# Fitting a helical minibinder to a TetR/AcrR family regulator

A largely hydrophobic surface bordered by charges poses a twofold problem: a binder must cover the nonpolar side chains without crowding them, while offering suitable partners to the polar groups around them. Here that surface belongs to a TetR/AcrR family transcriptional regulator C-terminal domain-containing protein from *Candidatus* Protofrankia californiensis, and a 93-residue minibinder meets it with two helices.

Target sequence: SGRFPDLFQTMWASGGKEVIEALAGRMARLAHAGHLEITDPAVAAAQFVGLVLGDLPLMTVFAPDAVTPAYRDGIAGAGVDTFLRAFGRRPPK

Starting binder sequence: MSKKKKEYKIEKGLLKGLRKLFIKFQIKFDELVEEFEEISKEIDKKKGSKDPGEVKEEKIEKFKKRFKKFIKSVKKDIKDFDEDLDKFEKELE

Structure prediction before any mutation:
């Protein structure tokens, strides 16, 4: 019983790190190309994952029928908008 | 095409690519969580069986394989996002 929930956490700690590193590498390249403004690519990547998930992990457990394509699309739209407001290119003043 | 118009199209391509990556991640993560929950229920269902430890080990290994597949798939999506954006930028030059 205690080992199975620990397994998910253990796998995520390792596998999630791989995802964060892949995202960070791409975000660093986008920042270098001038498409994004990022101080710390690893932080930006972690925040990207947070925005991607939103409340979906909670909703999937407590109200799975409410996780419709429209709900998911709304999370994605809001998430991308928030991400680009935080890390998007800032025009010269 | 003017420099400002090209920059605008690249920004729209970035938005579209990020939104696509968001949706793909959400769908794949939901599928992973659903499989984790299904396996958890199967483990709980077998608590009264003669060999609950063997069933638990088999299901744990199944989930480990599934989790690794999820990570690999998401890393491919990140790579595809990179390639799609590079191709789009190249077409505008």
């Amino acid at each position: 019983s205690g080992r199975f929930p620990d397994l998910f956490q253990t796998m995520w700690a390792s596998g999630g790190k791989e995802v964060i590193e892949a995202l960070a590498g791409r975000m660093a390249r986008l920042a270098h190309a001038g498409h994004l403004e990022i101080t710390d690519p690893a932080v930006a990547a972690a925040q990207f994952v947070g925005l991607v998930l939103g409340d979906l992990p909670l909703m999937t457990v407590f109200a799975p029928d409410a996780v419709t394509p429209a709900y998911r699309d709304g999370i994605a739209g809001a998430g991308v908008d928030t991400f680009l407001r935080a890390f998007g290119r800032r025009p010269p003043k | 095409m003017s420099k400002k118009k090209k920059e605008y199209k690249i920004e729209k391509g970035l938005l579209k690519g990020l939104r696509k990556l968001f949706i793909k991640f959400q769908i794949k993560f939901d599928e992973l969580v659903e499989e984790f929950e299904e396996i958890s229920k199967e483990i709980d269902k077998k608590k009264g069986s003669k060999d609950p430890g063997e069933v638990k080990e088999e299901k744990i290994e199944k989930f480990k394989k599934r989790f690794k597949k999820f990570i690999k798939s998401v890393k491919k999506d990140i790579k595809d996002f990179d390639e799609d954006l590079d191709k789009f930028e190249k077409e505008l030059e």

All structures and effects described here are computed, and none rests on measurement. Each variant makes one mutation in the template, meaning the best binder design so far.

## 1. R19Y

R19Y, in the binder's first helix, is predicted to destabilize the complex severely. The arginine forms a salt bridge with target D73, whereas the tyrosine variant cannot be placed reliably on the target. Losing the charge or accommodating a rigid ring could be responsible. The starting design remains the template.

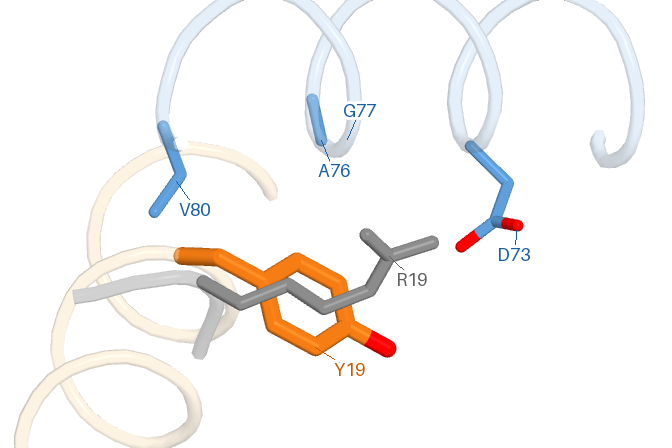
R19Y laid onto the earlier design's pose, with the old side chain in gray, the new one in orange, and target D73, A76, G77 and V80 in blue. In every panel, a dashed line is a polar contact in that particular model; some don't hold up in repeat predictions, and the text doesn't count them.

## 2. V33M

The prediction is essentially unchanged by V33M, which is not retained. This first-helix valine only grazes target T60, while methionine reaches target F8, and binder F63 gains contact with target F4. Extra hydrophobic contact does not automatically bring an advantage.

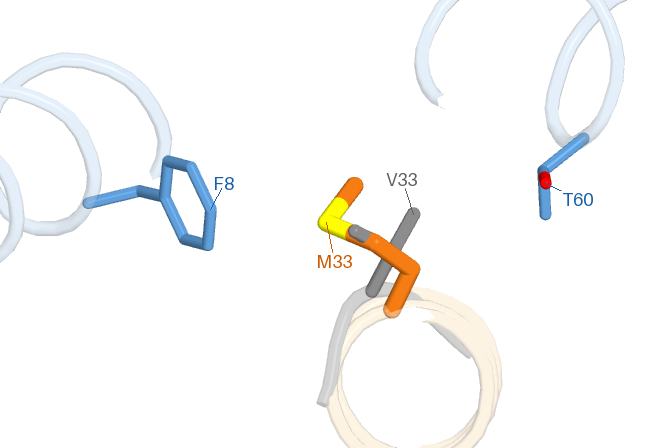
V33M beside target F8 and T60.

## 3. V74M

V74M, in the second helix, comes out ahead in the prediction and enters the template. Both side chains rest against target V19, but flexible methionine may fit it more comfortably. The first helix also adjusts: binder E11 gains a salt bridge with target R89, binder F22 reaches target I75, and binder F25 trades target L53 for V19. Binder Q26 loses its hydrogen bond to the target backbone at V52, so the gain may reflect a balance of changes.

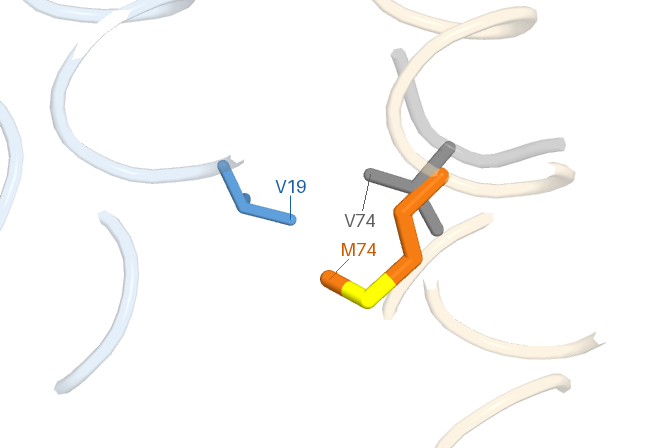
V74M beside target V19.

## 4. I27L

By the score, I27L is level with the template and is set aside. Neither isomer makes lasting contact with the target from this first-helix position, consistent with a neutral exchange.

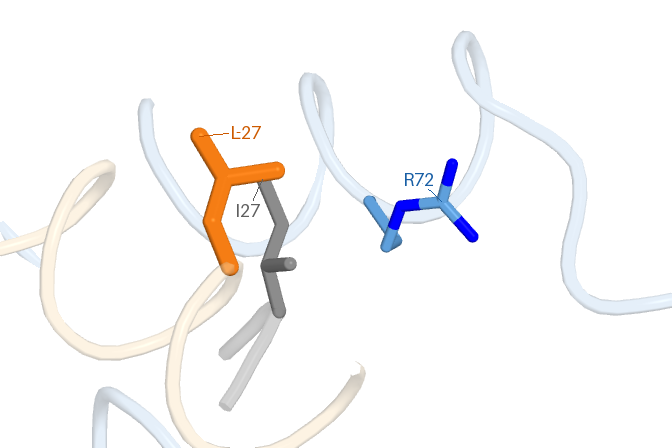
I27L shown with target R72.

## 5. F29D

F29D is predicted to diminish binding drastically. From the first helix, phenylalanine lies against target W12, V49, V52 and L53; with aspartate, no dependable binding arrangement emerges. A carboxylate would have to shed water here without a compensating charge, which probably compounds the loss of the ring. The template keeps F29.

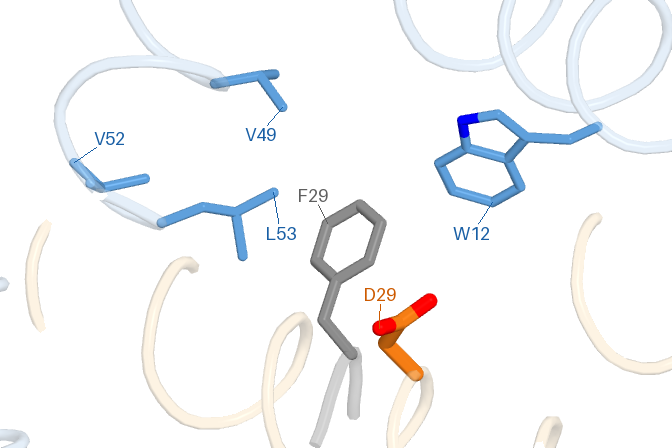
F29D among target W12, V49, V52 and L53.

## 6. K75R

The K75R variant is inferior by the score and is dropped. Lysine, on the second helix, both lies against target E18 and forms a salt bridge with it; arginine preserves only the bridge. Binder F25 also loses target V19, although binder I78 gains target R26. Side-chain shape seems to matter even when charge is conserved.

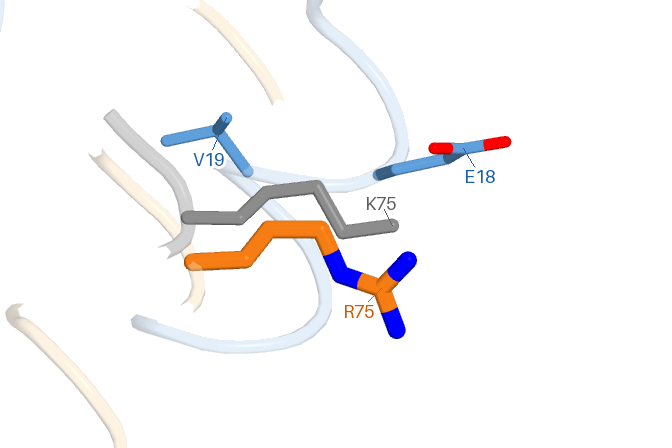
K75R near target E18 and V19.

## 7. I78W

With I78W, the design comes out far behind in the prediction. Tryptophan touches target A22 and L23 from the second helix, as isoleucine does, but the binder shifts. New contacts form near its N-terminus, while binder L18 loses target F83 and L84 and binder I10 loses target H35. The bulky indole appears to lever the binder out of position, and I78 stays.

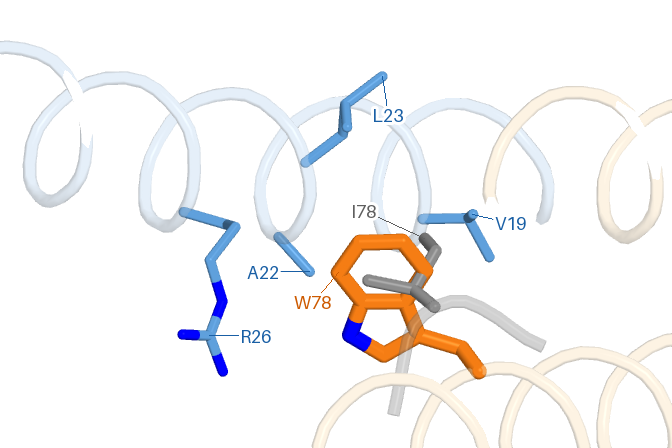
I78W with target V19, A22, L23 and R26.

## 8. L18Y

L18Y is predicted to destabilize the complex greatly and is discarded. This first-helix leucine nestles against target V80, F83 and L84, whereas the variant's placement is uncertain. The hydrophobic pocket probably cannot accommodate a larger ring tipped with a hydroxyl.

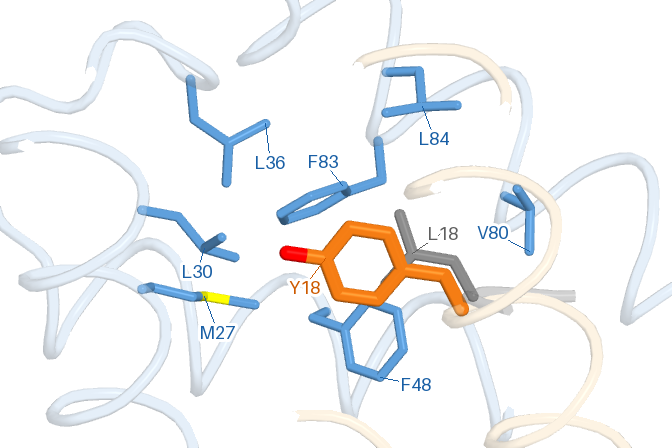
L18Y amid target residues including F48, V80, F83 and L84.

## 9. D82G

D82G is predicted to boost binding and is carried forward. Aspartate, on the second helix, contacts target R26 and forms a salt bridge with it, while glycine hardly reaches that residue. The contacts do not explain the gain, which is also unexpected because glycine usually weakens helices.

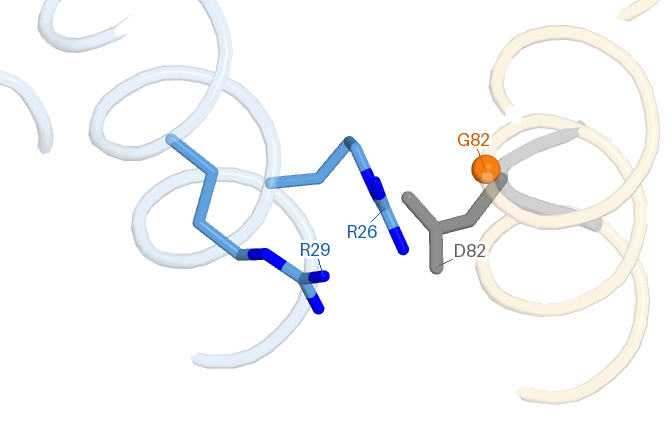
D82G near target R26 and R29.

## 10. S40I

S40I comes out behind in the prediction, so serine stays. Neither residue holds a steady target contact from this first-helix position in the comparison. Elsewhere, binder E11 loses its salt bridge to target R89, and binder I71 and K75 lose packing against target W12 and E18, respectively. How the mutation would cause these changes is unclear.

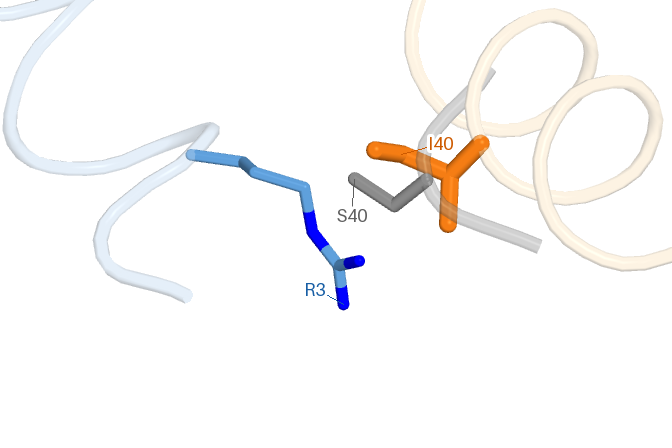
S40I shown with target R3.

## 11. D86N

The prediction has D86N diminishing binding, and the mutation is not kept. This second-helix aspartate forms a salt bridge with target R26, which asparagine merely brushes. Because the two side chains are similar in size, the lost charge is the likely cause, perhaps especially so with binder D82 already gone.

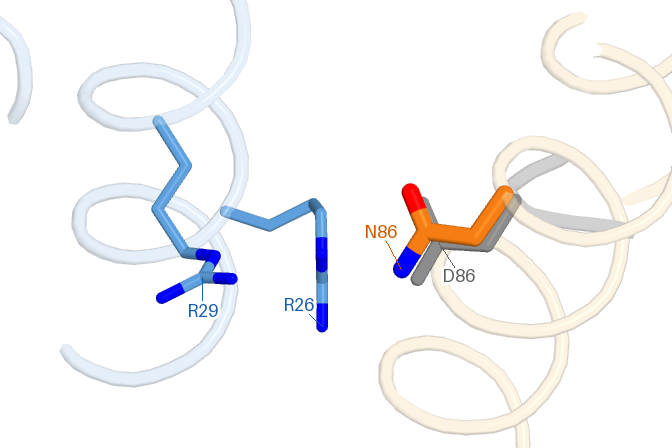
D86N near target R26 and R29.

## 12. R19K

R19K is inferior to the template by the score. Lysine keeps the salt bridge with target D73, but lacks arginine's hydrogen bond to that residue's backbone and its contact with target A76. Together with R19Y, this suggests that arginine's reach and guanidinium group contribute beyond charge alone. The binder retains R19.

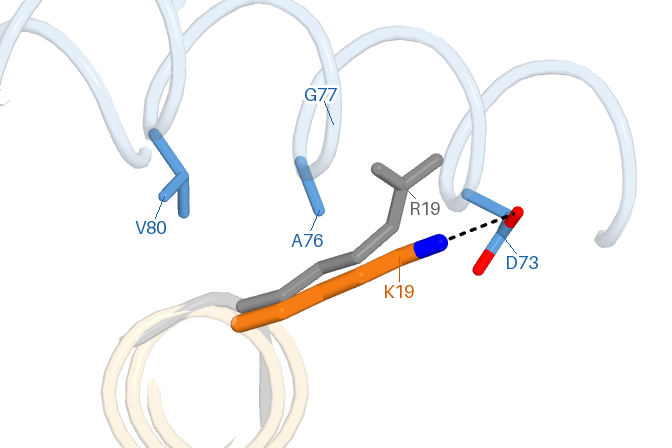
R19K with target D73, A76, G77 and V80.

## 13. L14V

L14V, in the first helix, is predicted to destabilize the complex and is passed over. Leucine meets target L36, while the shorter, branched valine meets target L30 and H35 instead. Binder L18 loses target V80 and L84, and binder F22 loses target I75, suggesting that the change loosens packing farther along the helix.

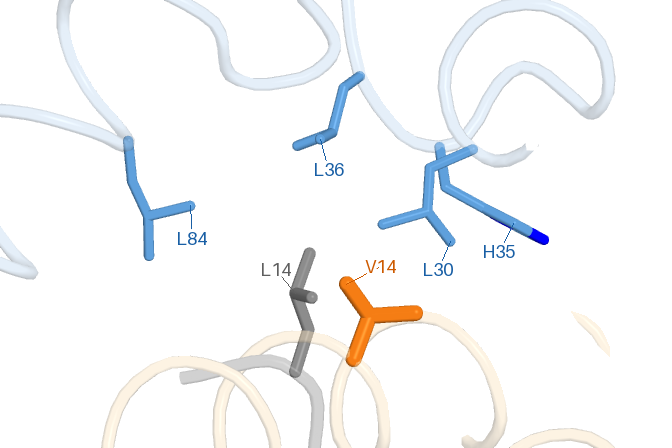
L14V among target L30, H35, L36 and L84.

## 14. F22L

The F22L variant falls behind in the prediction, leaving the template unchanged. Leucine preserves this first-helix position's contacts with target F48, V52, A76 and G79, but gives up L51, I75 and V80. The salt bridge from binder E11 to target R89 also disappears. Leucine seems to occupy the ring's pocket without filling it as well.

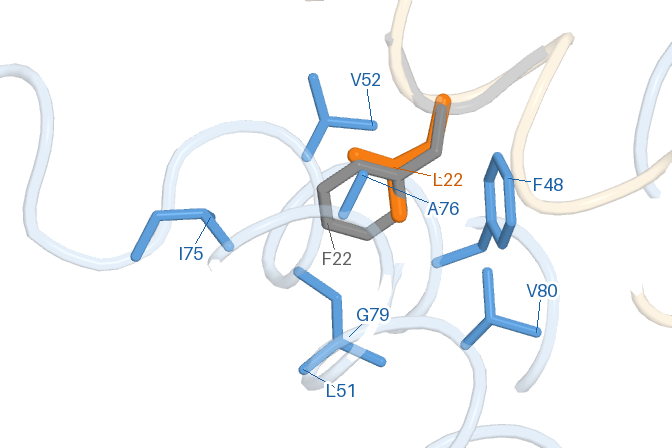
F22L with target F48, L51, V52, I75, A76, G79 and V80.

## 15. F22A

F22A is predicted to stabilize the complex and becomes part of the template. Alanine touches only target V52 and A76, but its neighbors rearrange. Binder F25 gains target V49, binder Q26 hydrogen-bonds to the backbone of target R72, and binder R19 gives up its bonds to target D73 while gaining target V80, which binder L15 releases.

Smaller is not simply better, given the leucine result. One interpretation is that alanine removes enough bulk for the helix to settle differently, whereas leucine sacrifices contacts without permitting that adjustment.

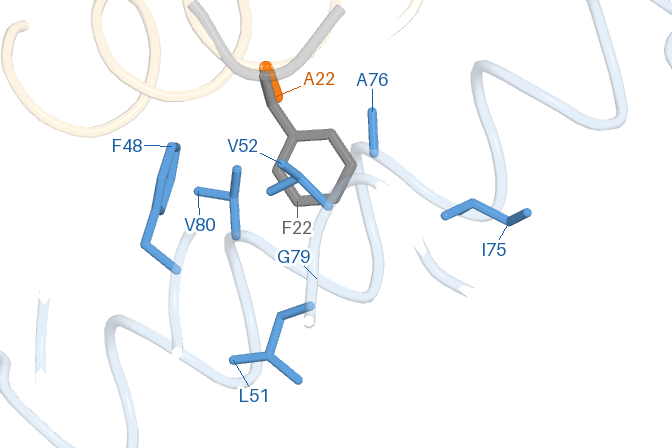
F22A with target F48, L51, V52, I75, A76, G79 and V80.

## 16. I39M

I39M leaves predicted binding about the same and is not adopted. Either side chain covers target F4 from the first helix, and an added contact between binder K56 and that ring brings no evident benefit.

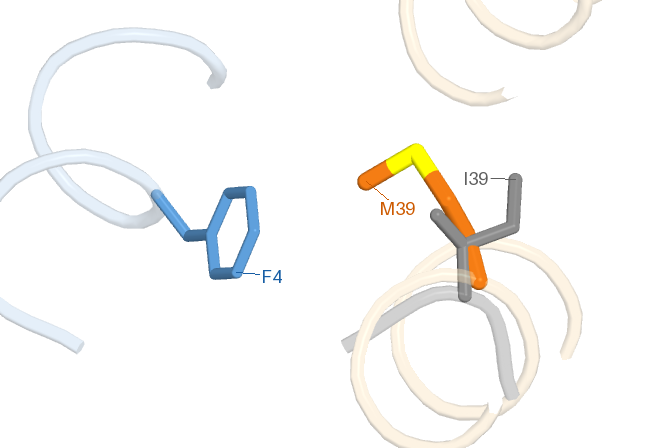
I39M beside target F4.

## 17. L85M

L85M roughly ties with the template in the prediction, so leucine remains. Both residues lean on target L30 from the second helix, while packing against target E18 passes from binder I71 to binder K75. This position appears to accept either nonpolar shape.

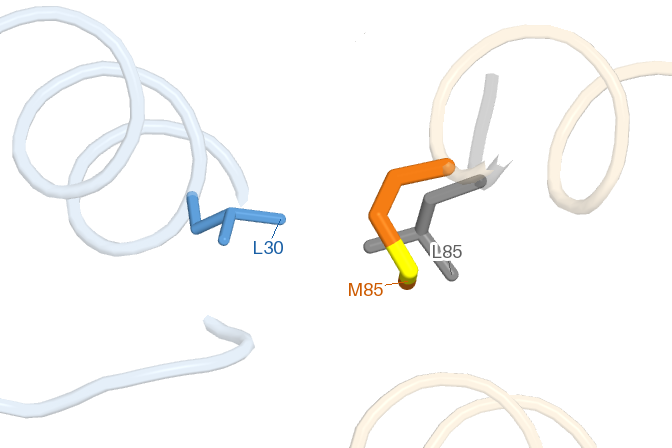
L85M beside target L30.

## The resulting design

The best design carries V74M, D82G and F22A. It is far superior to the starting design by the score, and its interface is predicted with confidence.

Final binder sequence: MSKKKKEYKIEKGLLKGLRKLAIKFQIKFDELVEEFEEISKEIDKKKGSKDPGEVKEEKIEKFKKRFKKFIKSMKKDIKDFGEDLDKFEKELE

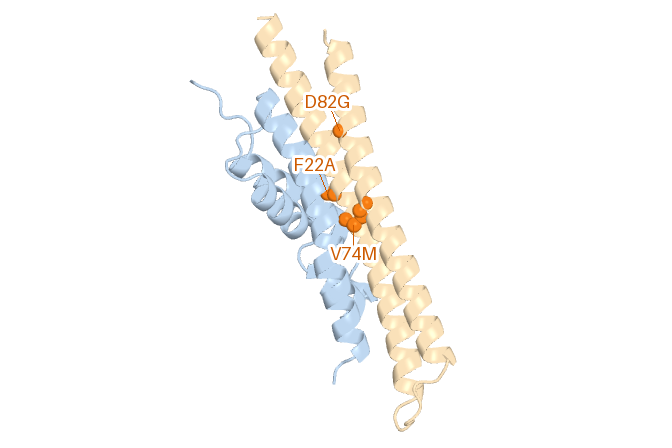
The whole final complex, with the target in pale blue, the binder in pale orange, and the mutated positions F22A, V74M and D82G as orange spheres.

## What the target wants from a binder

The predictions favor an extended hydrophobic face with carefully sized side chains. On the binder's first helix, that means L14 against target L36, L18 against target F48, V80, F83 and L84, and F29 against target W12 and L53. Binder position 22 does best with alanine, followed by phenylalanine and then leucine. On the second helix, binder M74 suits target V19, and binder I78 suits target A22 and L23. Binder positions 39 and 85 also tolerate methionine.

Among the binder's charges, the predictions favor R19, which pairs with target D81 in the final model, K75 opposite target E18, and D86 opposite target R26. Not every salt bridge is worth keeping, since glycine is preferred to aspartate at binder position 82. Above all, the predictions argue against a carboxylate at binder position 29, tyrosine at 18 or 19, and tryptophan at 78.